Client: What is the target, and where does the binder sit?

Consultant: It is a bacterial rhodanese-related sulfurtransferase, possibly just one domain. The site is a face of strands and adjoining loops, mixing aromatic and charged side chains.

Client: The binder is a nanobody, with residues numbered sequentially along each chain.

Target: MKNLALRLQALLIELSDGEWEHGAGITIENIDNPGWSIRLALTGTPLSELKVDEVFHDRSDFDWIHARVASRAPDKILEITCGPNNLEEAFTLFFQLLAPHLGVLQDLD

Starting binder: QVQLQESGGGLVQPGGSLRLSCAASGLYFGLHDASWYRQAPGKERELVATTNRPSTKIQYADSVKGRFTISRDNAKNTVSLQMNSLKPEDTAVYYCNLKLISSSDDEQYWGQGTQVTVSS

Consultant: All structures and binding changes here are computed, not measured. Each design is compared with the reference, the best so far.

Client: What about p.Tyr28Ile/p.Arg53Ile? In CDR1, Tyr28 rests on target Glu54, Phe56 and His66. In CDR2, Arg53 forms salt bridges with target Asp58 and Asp61.

Consultant: Predicted affinity is far lower, with no reliable pose. Isoleucine cannot pair with those acids, though either swap could be responsible.

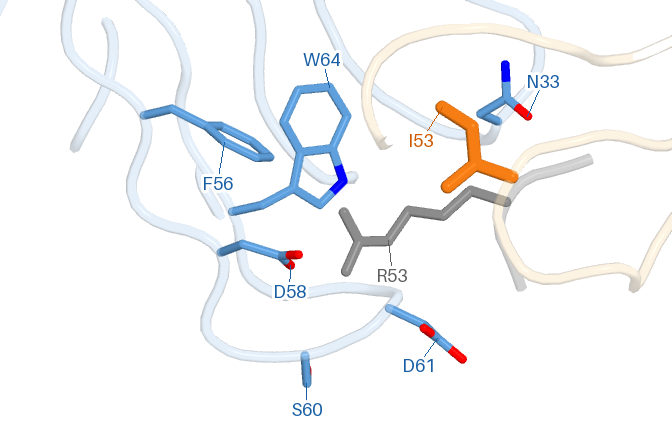
The p.Arg53Ile swap near target Asp58 and Asp61, with the old side chain gray, the new orange and target residues blue. These views use one predicted model apiece and draw its polar contacts as dashes; the text follows the consensus of the predictions, so the two can differ.

Client: And p.Ser102Thr/p.Ser104Thr in CDR3? Ser102 touches target Thr81, while Ser104 grazes target Arg39 and Arg72.

Consultant: Predicted affinity is essentially unchanged. Thr102 keeps its contact and Thr104 meets target Arg39, so the added methyls seem merely tolerated.

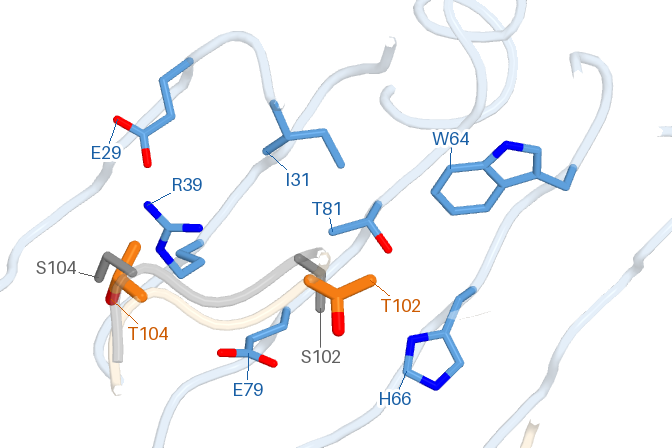
The p.Ser102Thr/p.Ser104Thr swaps near target Arg39 and Thr81.

Client: What does p.Ser103Met do? Ser103 hardly reaches target Arg72 and Glu79.

Consultant: This design is predicted to bind more tightly and becomes the reference. Met103 lies against target Ile31, Ser37 and Arg39, and its backbone hydrogen-bonds to target Glu79. The long, flexible side chain probably covers surface that serine leaves bare. Binder Asp105 also replaces Glu107 in pairing with target Arg68.

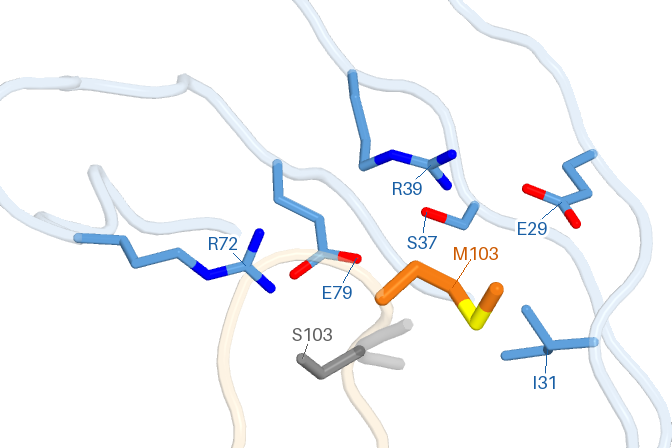
The p.Ser103Met swap near target Ile31, Ser37, Arg39 and Glu79.

Client: Then p.Ser102Ile/p.Asp105Lys? Ser102 now hydrogen-bonds to target Arg68 and Glu79, alongside Asp105's salt bridge.

Consultant: Predicted affinity is much lower. Ile102 touches target Thr81, Lys105 finds no lasting partner, and binder Met103 loses much of its hold. Removing the hydroxyl and reversing the charge may both cost.

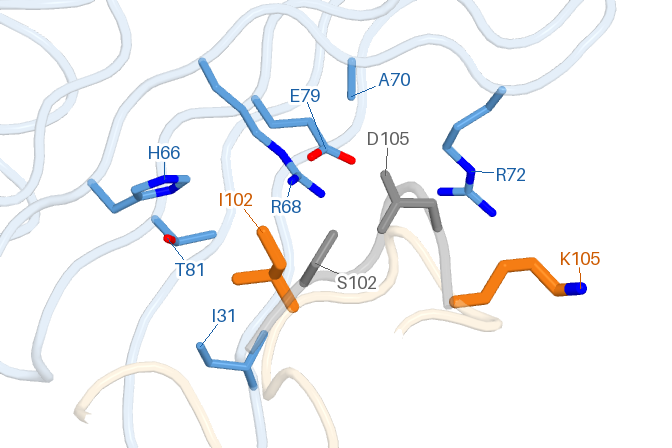
The p.Ser102Ile/p.Asp105Lys swaps near target Arg68, Glu79 and Thr81.

Client: How about p.Asp33Ser in CDR1? Asp33 hydrogen-bonds to target Asn33.

Consultant: It is predicted to bind more weakly. Ser33 makes no stable contact, probably being too short to reach that amide.

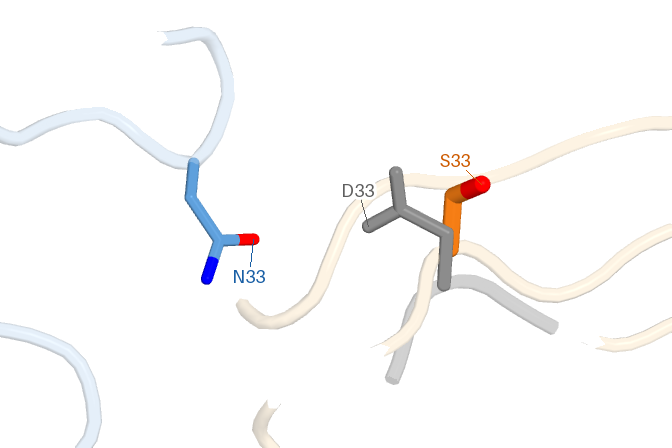
The p.Asp33Ser swap beside target Asn33.

Client: And p.Pro54Ala in CDR2, where Pro54 leans on target Asp61 and Phe62?

Consultant: Predicted affinity holds level. Alanine touches the same residues, so the ring appears dispensable. Binder Arg53 trades its salt bridge with target Asp61 for a hydrogen bond to that residue's backbone.

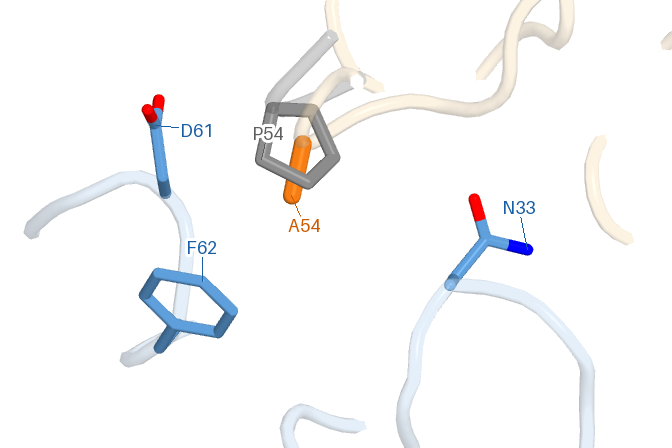
The p.Pro54Ala swap near target Asp61 and Phe62.

Client: What about p.Pro54Ala/p.Ser104Ala? Pro54 sits as before, and Ser104 hydrogen-bonds to target Arg72 and Glu79.

Consultant: Predicted affinity is higher, and both swaps enter the reference. Ala104 nestles against target Ile77 and Glu79. Since Ala54 alone makes little difference, Ala104 is the likely source, perhaps because a methyl suits the nearby isoleucine.

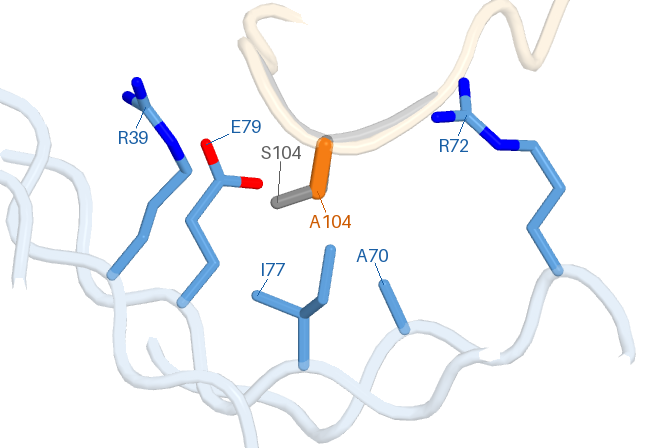
The p.Ser104Ala swap near target Arg72, Ile77 and Glu79.

Client: And p.Ile101Trp? In CDR3, Ile101 contacts target Asn33 and Trp64.

Consultant: The design is predicted to bind more weakly. Trp101 reaches target Ile31 and Thr81 but leaves Trp64, while binder Asp33 and Arg53 lose their hydrogen bonds to target Asn33. The bulky ring probably crowds that loop.

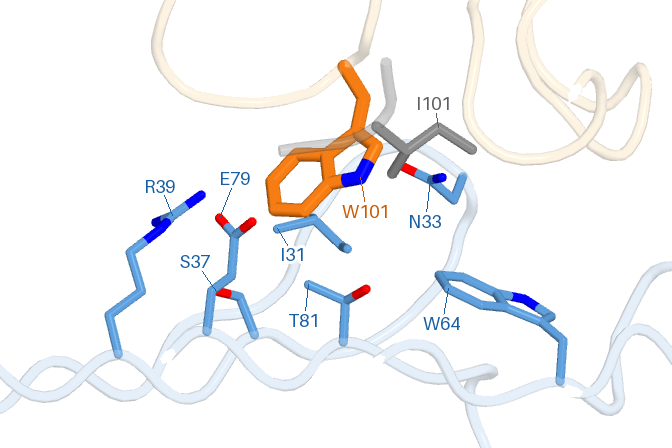
The p.Ile101Trp swap near target Ile31, Asn33, Trp64 and Thr81.

Client: What of p.Arg53Ser/p.Ser102Arg? Arg53 pairs with target Asp58, bonds to the loop backbone and rests on target Trp64. Ser102 bonds to target Arg68 and Glu79.

Consultant: Predicted affinity is far lower, and the pose is uncertain. Serine cannot replace arginine's reach or charge, and Arg102 may not fit, but their effects cannot be separated.

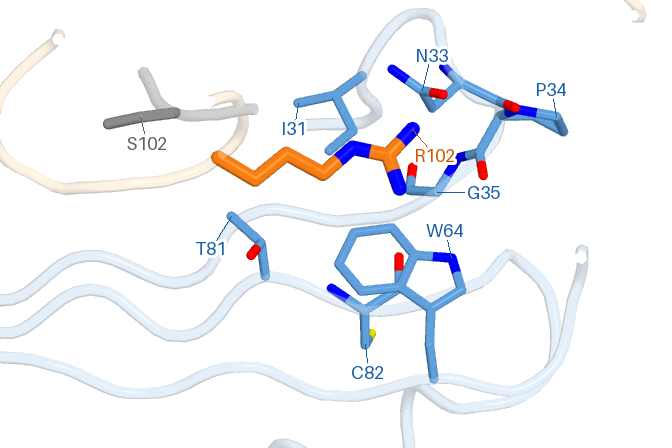
The p.Ser102Arg swap, overlaid on the earlier pose, near target Ile31, Trp64 and Thr81.

Client: And p.Leu100Tyr/p.Ser102Arg? Leu100 lies against target Arg68, one of Ser102's partners.

Consultant: This is predicted to bind much more weakly, again without a dependable pose. Arg102 is shared with the previous design, which casts suspicion on its bulk and charge without clearing Tyr100.

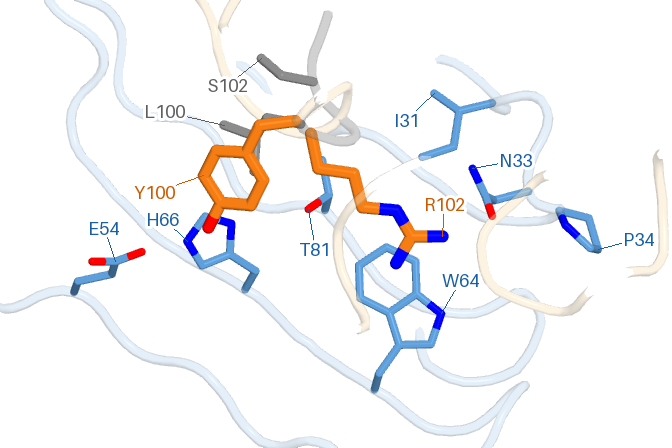
The p.Leu100Tyr/p.Ser102Arg swaps, overlaid on the earlier pose, near target Trp64, His66 and Thr81.

Client: What about p.Thr56Asn in CDR2? Thr56 touches target Phe62.

Consultant: Predicted affinity stays about the same. Asn56 keeps that contact, suggesting that either small polar residue serves.

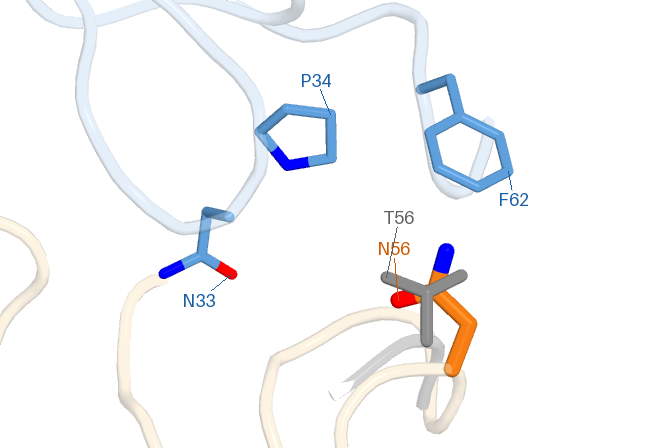
The p.Thr56Asn swap beside target Phe62.

Client: Then p.Asn52Tyr/p.Glu107Ser? In CDR2, Asn52 hydrogen-bonds to the backbone of target Asn33. In CDR3, Glu107 only brushes target Arg68.

Consultant: Predicted affinity is lower. Tyr52 scarcely meets target Asn33, binder Asp33 loses its bond there, and Ser107 has no steady partner. Disturbing that loop is a plausible cause, though neither swap is isolated.

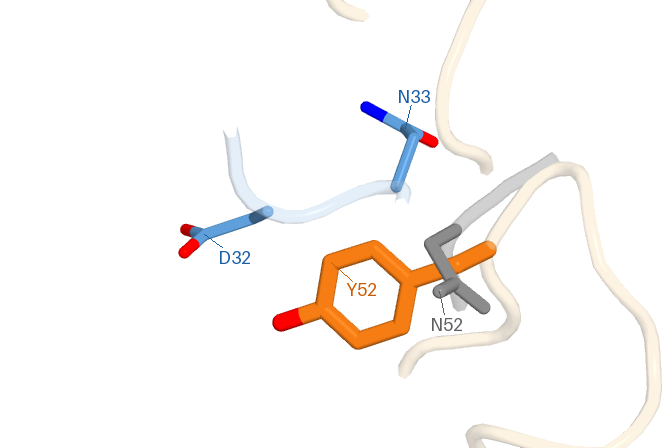
The p.Asn52Tyr swap near target Asp32 and Asn33.

Client: And p.Asn52Leu/p.Arg53Ile, at the neighbors that bond to target Asn33 and Asp58?

Consultant: The design is predicted to bind far more weakly. Both new residues touch target Asn33, and Ile53 keeps its backbone bond there, but the salt bridge and side-chain hydrogen bonds vanish. Nonpolar contact seems a poor substitute on these polar loops.

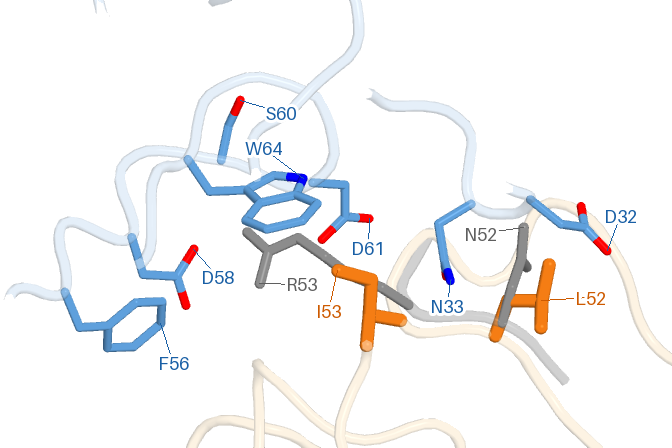
The p.Asn52Leu/p.Arg53Ile swaps near target Asn33, Asp58 and Trp64.

Client: What about p.Leu31Arg/p.Asp33Ser? In CDR1, Leu31 sits on target Phe56, Trp64 and His66, while Asp33 bonds to target Asn33.

Consultant: Predicted affinity is much lower. Arg31 keeps the packing and even hydrogen-bonds to target His66 and Thr81, while Ser33 is again unpartnered. The drop exceeds that with Ser33 alone in an earlier reference, so burying a charge among aromatics may add a penalty.

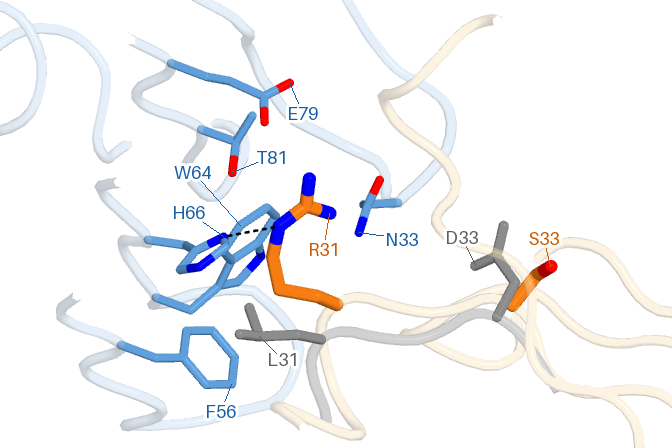
The p.Leu31Arg/p.Asp33Ser swaps near target Asn33, Phe56, Trp64 and His66.

Client: And p.Asp33Tyr/p.Thr56Ala, at the contacts with target Asn33 and Phe62, respectively?

Consultant: It is predicted to bind more weakly. Tyr33 just skims target Asp32 and Asn33, and Ala56 loses touch. Like serine, tyrosine fails to reproduce aspartate's hydrogen bond, which may explain part of the loss.

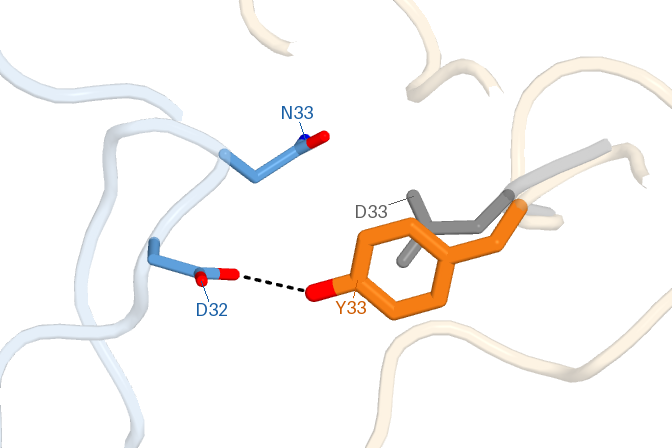
The p.Asp33Tyr swap near target Asp32 and Asn33.

Client: How about p.Leu31Asn/p.Leu100Lys? These leucines cover the target's aromatic patch and its Arg68, respectively.

Consultant: Predicted affinity is far lower, and no trustworthy pose emerges. Asparagine may be too polar for the patch, and lysine may repel the arginine.

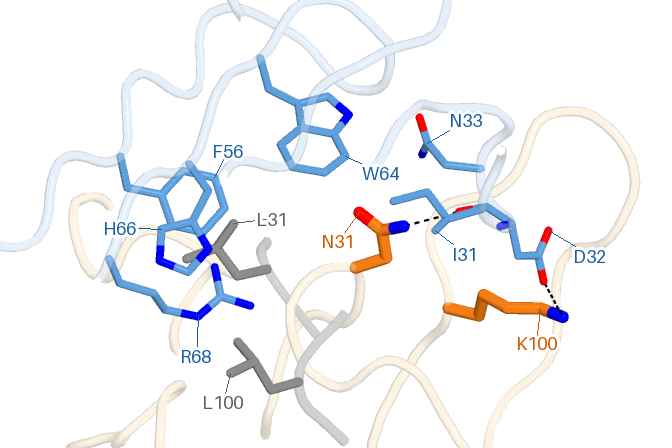
The p.Leu31Asn/p.Leu100Lys swaps near target Phe56, Trp64, His66 and Arg68.

Client: And p.Leu31Val/p.Thr56Ser? Leu31 rests on that same patch, and Thr56 on target Phe62.

Consultant: This design is predicted to bind more tightly and becomes the reference. Val31 retains target Phe56, Trp64 and His66, while Ser56 only grazes target Asn33. Valine may fit more comfortably, but the contacts do not explain the gain, and neither swap is isolated.

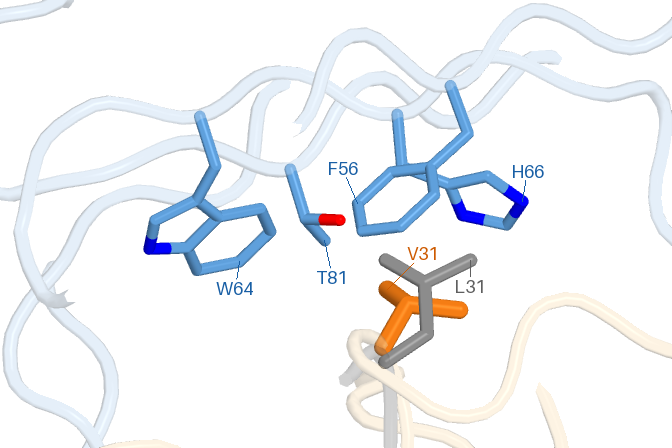
The p.Leu31Val swap near target Phe56, Trp64 and His66.

Client: Which design is best overall?

Consultant: That last one, carrying p.Leu31Val/p.Pro54Ala/p.Thr56Ser/p.Ser103Met/p.Ser104Ala. Its predicted affinity is far higher than at the start, and its modelled interface is confident.

Final binder: QVQLQESGGGLVQPGGSLRLSCAASGLYFGVHDASWYRQAPGKERELVATTNRASSKIQYADSVKGRFTISRDNAKNTVSLQMNSLKPEDTAVYYCNLKLISMADDEQYWGQGTQVTVSS

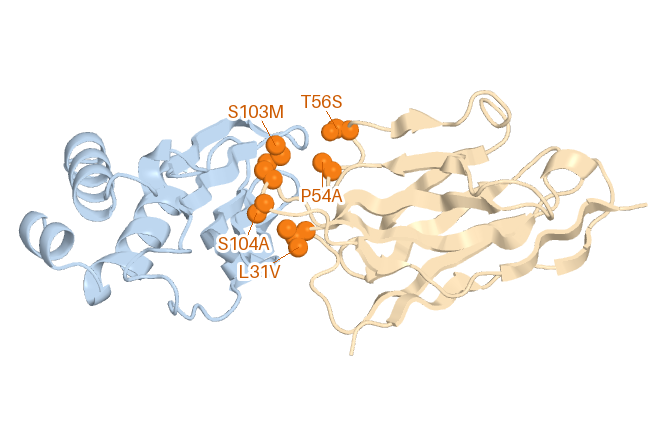
The final complex, with the target pale blue, the binder pale orange and side chains differing from the start as orange spheres.

Client: So what does this target want from a binder?

Consultant: The predictions favor a compact nonpolar residue at binder position 31, against target Phe56, Trp64 and His66. They favor Asp33 and Asn52 for hydrogen bonds to target Asn33, and Arg53 for its salt bridge to target Asp58. Position 54 accepts proline or alanine, and 56 accepts small polar residues.

In CDR3, they favor Met103 across target Ile31, Ser37 and Arg39, Ala104 beside target Ile77, and isoleucine over tryptophan at 101. Less certainly, they support keeping Leu100, a small hydroxyl residue at 102 and Asp105 around target Arg68.

They discourage replacing the polar contacts at 33, 52 and 53, placing polar residues at 31, and adding positive charge at 100, 102 or 105, though most of those warnings rest on paired swaps.